# Fitting a nanobody to ribosomal protein S8

How does a binder cover a surface that is partly oily and partly polar? This site on archaeal 30S ribosomal protein S8 mixes prolines, valines and aromatic rings with charged side chains and exposed backbone. A nanobody must shield the nonpolar parts from water without leaving buried polar groups short of partners.

Target sequence: MVQIDIISNMMSAIRNAEAVRKREVIIYPSSKFAIQILKLLKQEGYIEDFQVINDGRGNKLRILLNGSINDCKAIKPRFPVSRDSIHEYVRQYLPSREIGILIISTSKGIKTHKECIEENIGGVLVAYVY

Starting nanobody: EVQLVESGGGLVQPGGSLRLSCAASGSTSSIGIMAWYRQAPGKGRELVAGIFRDGSTYYADSVKGRFTISRDNAKNTLYLQMNSLRPEDTAVYYCAFLKFLGRGGEIEVYWGQGTLVTVSS

The predicted pose of the binder on its target:
């Protein structure tokens, strides 16, 4: 039986690497969804950078860490959140209203909870980072 | 405690329709979201559609305009009307009722056994 959850594996690998203060982590396989999440994490300052590595065997993701992540986890099962309920999940998953992000998949792309609140849009709760 | 039984799956040609039902037994008064998930072979379970306590709905982009979620509270039954079916809709479909525990983001999920939908010519 093979059931691949690339996002859960990626978030766990990042958390474990940050916990032992590694400067990078390598993820295989890549996915478009994983790349979108990494773009968001870089934009928000939680990672330094990432690179797609084509080594002739398939694509890998090299994630450069900067020690900014205290915890991160994919939320399972993914479930929908309304525009009105996002604040409740900020309170439940994040240490404060001003620290950390919820990663939400929306019809307009991968967004933070702050972007979703500003745009008054809901989506699917994917992960948290702080 | 909630028990869920799905029905309505089967084999259908591309472009066809099916209506899935999920009959719930037990107490559902504390359920915040009722949803359909699906799992294709070799893939993870993905959210298809949900209905919130206030009646508002959510649909995955891949099914918008083709699928309709609804609920009959008197019969304690959740439905998924699936129109314009495509081969990529082939999966085991699971009904889920989600109870939010209000502490640390914990949820309790009641799952059905699943019903197979196969879309092929």
């Amino acid at each position: 039986m093979v059931q691949i959850d690339i996002i859960s594996n990626m978030m766990s690998a990042i958390r474990n690497a940050e916990a032992v203060r590694k400067r990078e982590v390598i993820i295989y396989p890549s996915s478009k969804f994983a790349i979108q999440i990494l773009k968001l994490l870089k934009q928000e300052g939680y990672i330094e950078d990432f690179q797609v590595i084509n080594d002739g065997r398939g694509n890998k993701l090299r994630i450069l860490l900067n020690g900014s992540i205290n915890d991160c986890k994919a939320i399972k099962p993914r479930f929908p959140v309304s525009r009105d309920s996002i604040h409740e999940y900020v309170r439940q998953y994040l240490p404060s209203r001003e620290i950390g992000i919820l990663i939400i998949s929306t019809s307009k792309g991968i967004k933070t909870h702050k972007e979703c609140i500003e745009e008054n849009i809901g989506g699917v709760l994917v992960a948290y980072v702080y | 405690e909630v028990q869920l039984v799905e029905s309505g799956g089967g084999l259908v040609q591309p472009g066809g329709s099916l209506r899935l039902s999920c009959a719930a037994s037990g107490s559902t008064s504390s359920i915040g979201i009722m949803a359909w998930y699906r799992q294709a072979p070799g893939k993870g379970r993905e959210l298809v559609a949900g209905i919130f306590r206030d009646g508002s709905t959510y649909y995955a982009d891949s099914v918008k305009g083709r699928f309709t979620i609804s609920r009959d509270n008197a019969k304690n039954t959740l439905y998924l009307q699936m129109n314009s079916l495509r081969p990529e809709d082939t999966a085991v479909y699971y009904c889920a009722f989600l109870k939010f525990l209000g502490r640390g983001g914990e949820i309790e999920v009641y799952w059905g056994q699943g019903t197979l939908v196969t879309v092929s010519s």

Numbering runs sequentially along each chain and follows no antibody scheme. Nothing here is measured: all structures and effects on binding come from computation. Each mutant is built on, and compared with, the best design so far, called the parent sequence.

## 1. R103T

The binder's R103, in CDR3, has no lasting contact with the target. What happens when it becomes a short, neutral threonine?

Prediction: The mutant underperforms badly in silico, and the model cannot place it reliably. The starting contacts do not explain this.

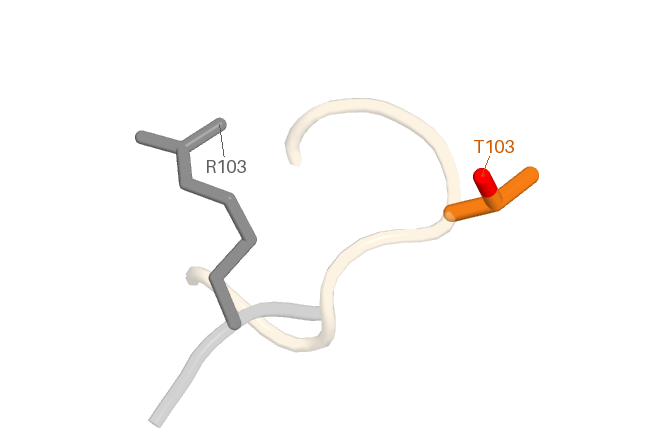
R103T, with no target residue near enough to draw; close-ups show old side chains in gray, new ones in orange and target residues in blue. Throughout, dashed lines are the polar contacts of just the one model drawn; a bond that most other predictions lack is treated as absent in the text.

## 2. Y58G/F100E/G104K

The binder's Y58, in CDR2, rests on target P80 and V124. In CDR3, F100 lies against target Y89, and G104 grazes Q92. How does trading two rings and a glycine for a glycine and two charges fare?

Prediction: The combination is predicted to be strongly deleterious, with no dependable binding arrangement. Losing aromatic contacts is a plausible cause, but no single substitution can be blamed.

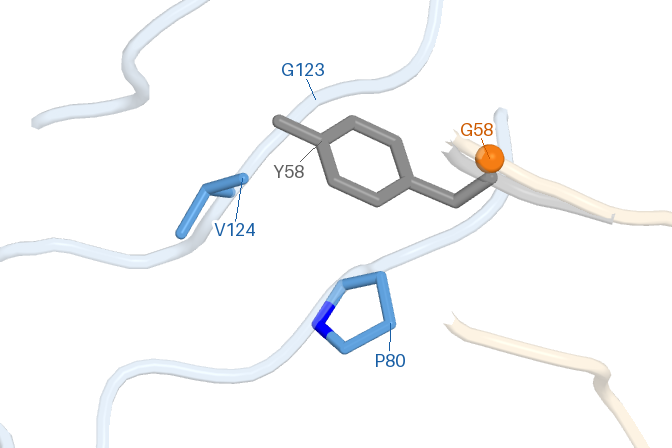
Y58G with target P80, G123 and V124.

## 3. G32N/F52L/I107Q

The binder's G32, in CDR1, has no regular partner. F52, in CDR2, covers target P80, V81 and S82, while I107, in CDR3, meets F79. What do two amides and a leucine do here?

Prediction: This mutant outperforms by a wide margin in silico and becomes the parent sequence. L52 keeps the phenylalanine's partners, and N32 finds none. Q107 still touches F79 and adds a hydrogen bond to target Y93, while the binder's D54 gains one to S82. Adding polar bonds while preserving nonpolar contact probably helps, though the substitutions share the credit.

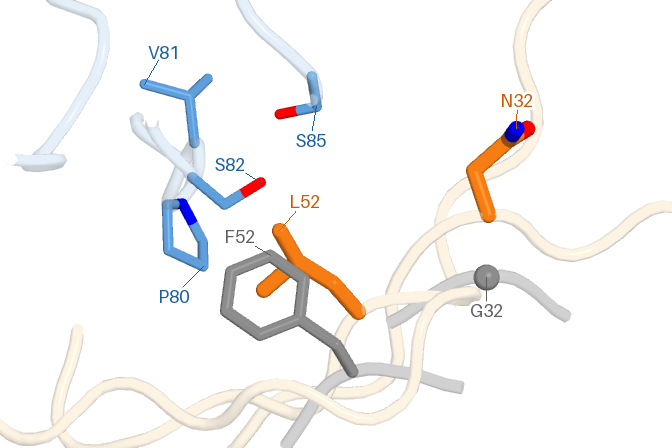
F52L and G32N with target P80, V81, S82 and S85.

## 4. G50P

The binder's G50, in CDR2, only brushes target P80. What follows from putting a proline there?

Prediction: The mutant falls far behind in silico, without a credible docked structure. Proline adds bulk, restricts the backbone and removes an amide hydrogen, any of which might disturb the strand facing P80.

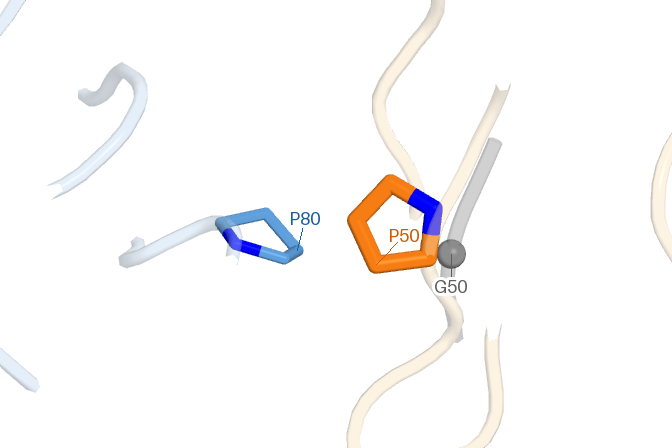
G50P with target P80.

## 5. L52Y

The binder's L52 sits against target P80, V81 and S82. How does tyrosine, a ring bearing a hydroxyl, compare?

Prediction: A strongly deleterious effect is predicted, and no reliable pose emerges. The long, rigid side chain may fit this spot less well than a compact leucine.

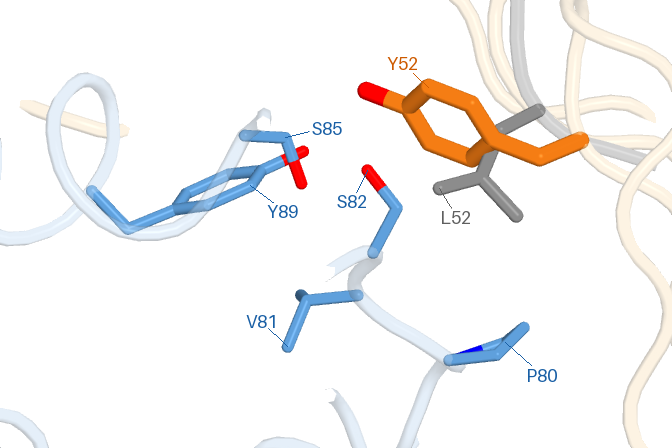
L52Y with target P80, V81, S82, S85 and Y89.

## 6. F100P

In the parent sequence, the binder's F100 contacts target F79, Y89 and Q92. What does proline do at this CDR3 position?

Prediction: The substitution is predicted to be beneficial and is carried forward. P100 keeps only the Y89 contact in this model. Proline can lie against an aromatic face while limiting backbone motion, so a better-organized loop may outweigh the lost surface.

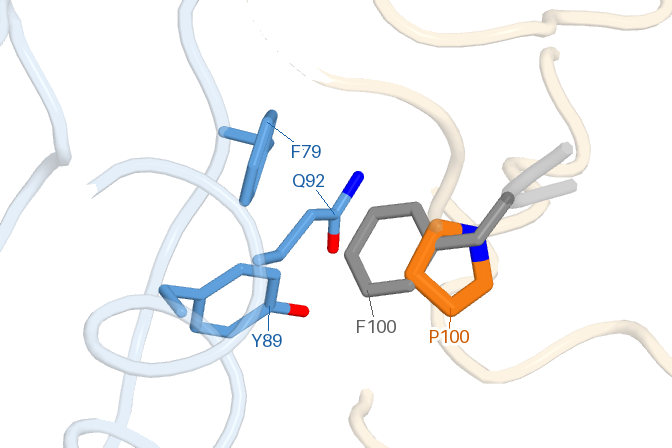
F100P with target F79, Y89 and Q92.

## 7. G102D

The binder's G102, in CDR3, lightly touches target Q92 and Y93. What is the effect of an acidic side chain?

Prediction: The mutant underperforms heavily in silico. D102 finds no stable partner, and the binder shifts: L47 leaves target V124, and both L52 and D54 lose S82. The loop may need glycine's small size or backbone freedom to seat properly.

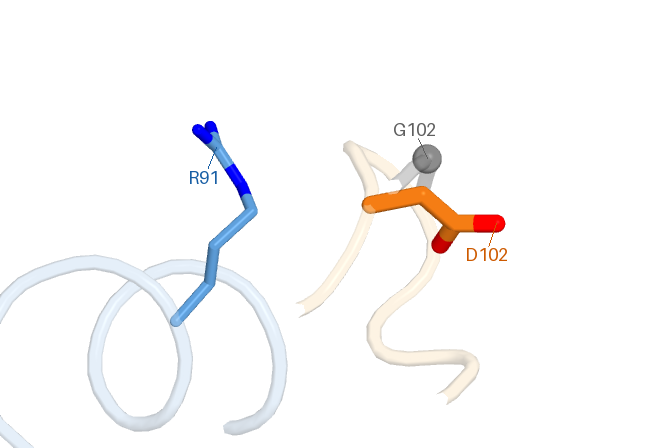
G102D with target R91.

## 8. E106Y

The binder's E106, also in CDR3, makes glancing contact with target K73. Is an aromatic ring better or worse than the acid?

Prediction: Tyrosine is predicted to be deleterious. It makes no lasting contact, so it may give up a weak attraction to the lysine for nothing in return.

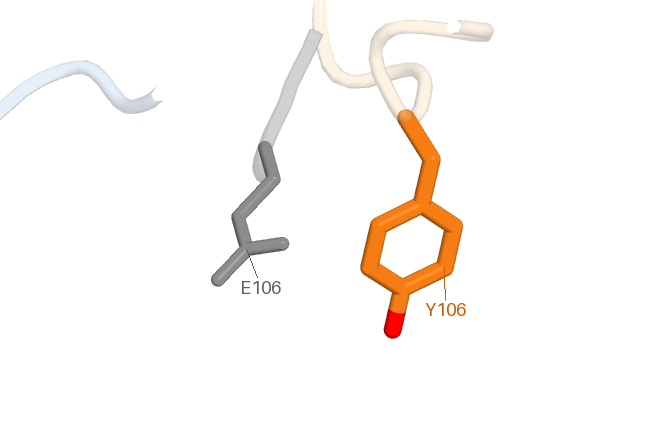
E106Y, with no target residue near enough to draw.

## 9. L52F/G105H/E106I

The binder's L52 covers target P80, V81 and S82, while CDR3 residues G105 and E106 skim Y93 and K73, respectively. What comes of phenylalanine, histidine and isoleucine together?

Prediction: The set is predicted to be highly deleterious, leaving the binder's placement uncertain. Added bulk or lost charge could be responsible; this mutant cannot separate them.

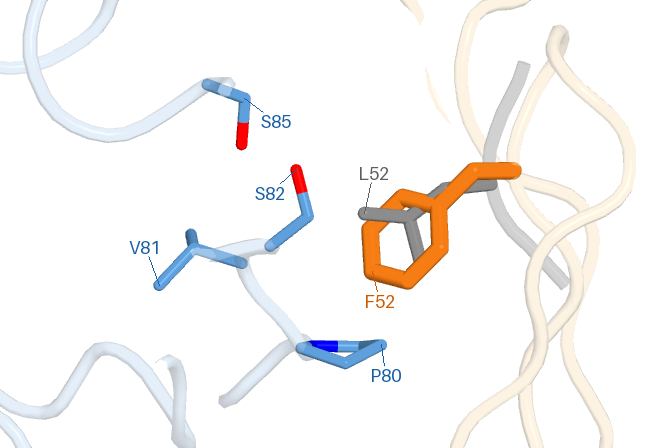
L52F with target P80, V81, S82 and S85.

## 10. R103L

In the current parent sequence, the binder's R103 hydrogen-bonds to the backbone of target R91 and L94. How does leucine fare in its place?

Prediction: It underperforms severely in silico, with no trustworthy complex. Leucine's side chain cannot donate hydrogen bonds to backbone carbonyls, so the loop probably loses an anchor.

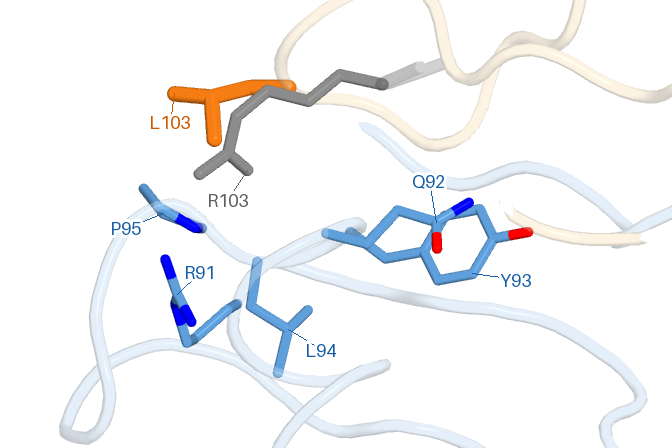
R103L with target R91, Q92, Y93, L94 and P95.

## 11. Y58L

The binder's Y58 lies over target P80 and V124. What changes if an aliphatic side chain covers this nonpolar patch?

Prediction: The computed effect is large and deleterious. L58 touches both residues and G123 too, but the hydrogen bonds from binder D54 to S82 and from Q107 to Y93 disappear. The flat ring may help set the angle of the whole binder.

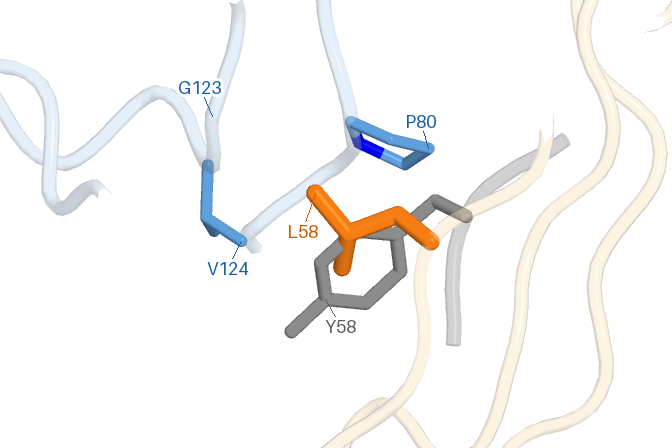
Y58L with target P80, G123 and V124.

## 12. R103H

The binder's R103 bonds to the target backbone at R91 and L94. What about histidine, which can also donate hydrogen bonds?

Prediction: Histidine also underperforms greatly in silico and yields no convincing pose. It is shorter and mostly uncharged, so reach and charge may matter as well as the ability to donate.

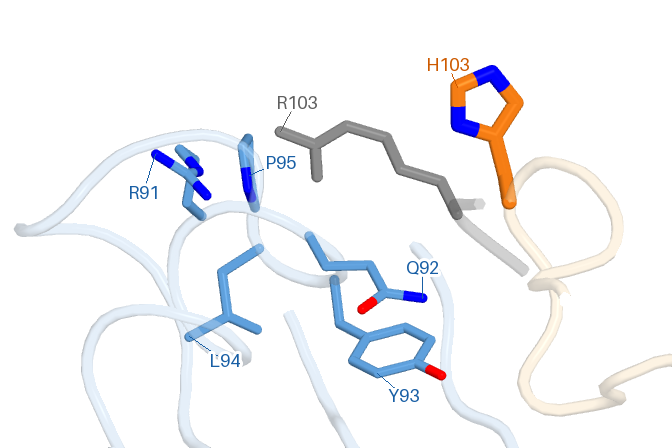
R103H with target R91, Q92, Y93, L94 and P95.

## 13. P100G

The binder's P100 leans on target Y89. What happens when the most constrained residue gives way to the most flexible?

Prediction: Glycine is predicted to be deleterious, and the Y89 contact is lost. Proline's advantage over phenylalanine therefore seems to involve more than small size: its ring probably supplies both contact and stiffness.

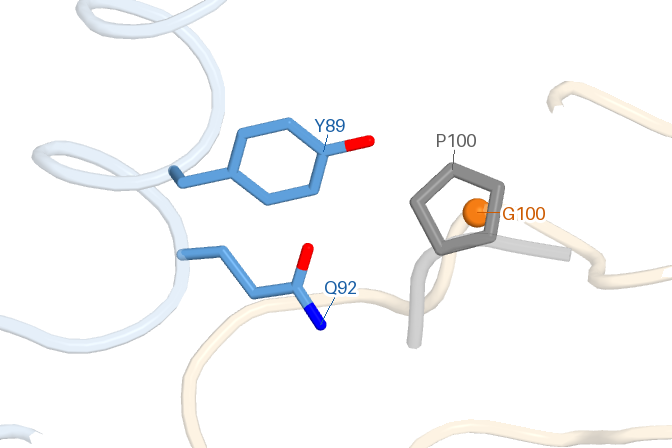
P100G with target Y89 and Q92.

## 14. L52F

The binder's L52 meets target P80, V81 and S82. What does restoring the original phenylalanine do on its own?

Prediction: The reversion underperforms markedly in silico. F52 touches the same residues, but the binder's D54 loses its hydrogen bond to S82. Together with the tyrosine result, this suggests that a ring keeps CDR2 from settling closely, and that leucine contributes to the gain in mutant 3.

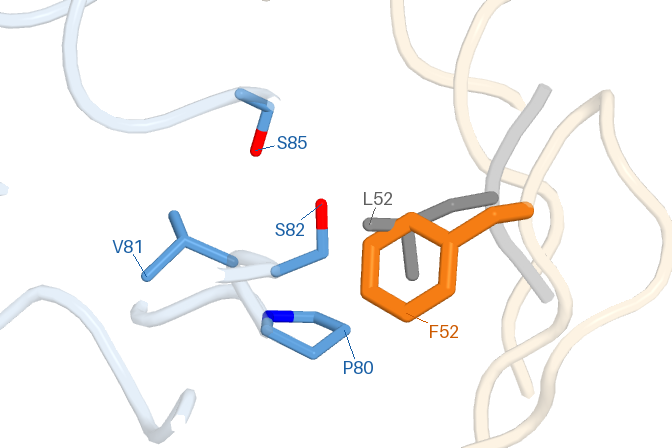
L52F with target P80, V81, S82 and S85.

## 15. G104R

The binder's G104 has no persistent target contact in the parent sequence. What does a long, positive side chain do here?

Prediction: The mutant outperforms in silico and becomes the parent sequence. R104 has no steady partner either, but the backbone of binder G102 gains a hydrogen bond to target Q92. The benefit may be indirect, through the shape of the loop. Lysine here, in mutant 2, came with other substitutions and offers no clean comparison.

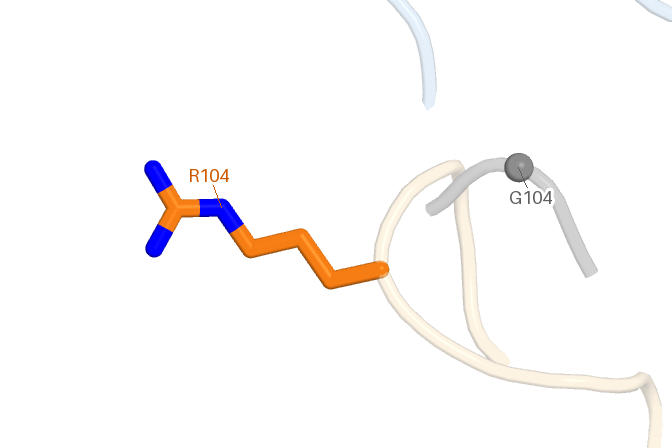
G104R, with no target residue near enough to draw.

## 16. R103K

The binder's R103 now lies against target Y93, Y128 and Y130 and shares a backbone-to-backbone hydrogen bond with Q92. How does lysine, with the same charge, compare?

Prediction: Lysine is predicted to be deleterious. K103 holds no regular contact. Binder Q107 gains contact with F79 but loses its bond to Y93, and L98 leaves P77. Charge alone appears insufficient; arginine's flat guanidinium group probably suits both aromatic rings and backbone carbonyls better.

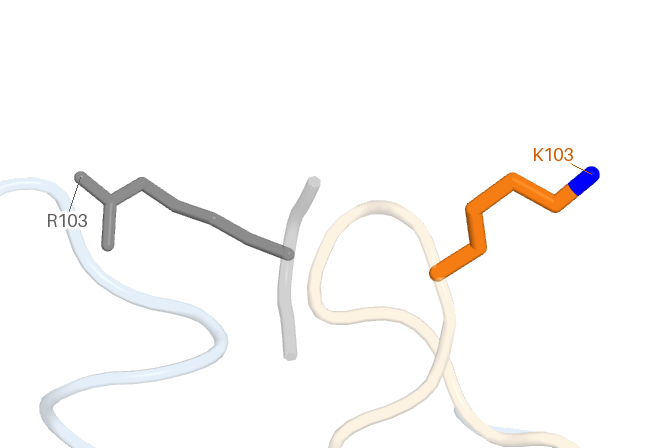
R103K, with no target residue near enough to draw.

## What this target wants

The best design is mutant 15, carrying G32N/F52L/F100P/G104R/I107Q. It far outperforms the starting nanobody in silico, and its interface is modelled with confidence.

Final sequence: EVQLVESGGGLVQPGGSLRLSCAASGSTSSINIMAWYRQAPGKGRELVAGILRDGSTYYADSVKGRFTISRDNAKNTLYLQMNSLRPEDTAVYYCAFLKPLGRRGEQEVYWGQGTLVTVSS

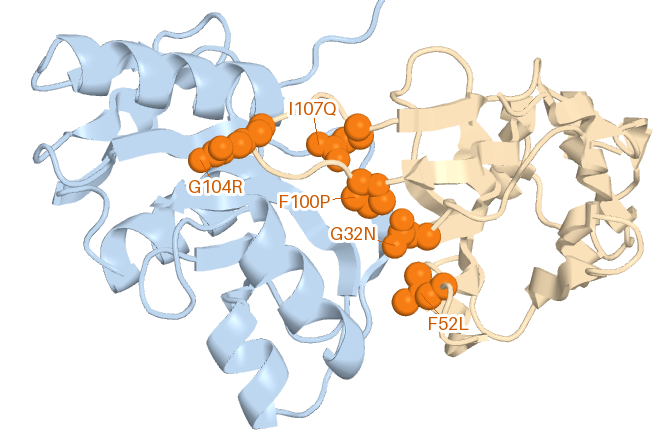
The final complex, with the target pale blue, the binder pale orange and side chains that differ from the start as orange spheres.

The predictions favor nonpolar cover for the target stretch from P77 to V81. The binder's W111, V109, L98 and Y37 gather around P77, with Y37 also bonding to the R78 backbone, while I33 and L47 cover F79 and P80. These positions are never varied, so their roles rest on the modelled contacts alone.

In CDR2, the models prefer leucine at 52 beside target P80, V81 and S82, and tyrosine at 58 over P80 and V124. In CDR3, they prefer proline at 100, finally touching F79 and Y89, and glycine at 102, whose backbone bonds to Q92. Arginine at 103, against Y93, Y128 and Y130, beats every replacement tried, and arginine at 104 seems to help indirectly.

Hydrogen bonds complete the interface, joining binder N32 to target E88, D54 to S82 and Q107 to Y93, although D54 also sits near the like-charged target D84.

The predictions argue against proline at binder position 50, aromatic rings at 52, leucine at 58, glycine at 100, aspartate at 102 and tyrosine at 106. Overall, they favor closely fitted nonpolar side chains that let the surrounding hydrogen bonds form.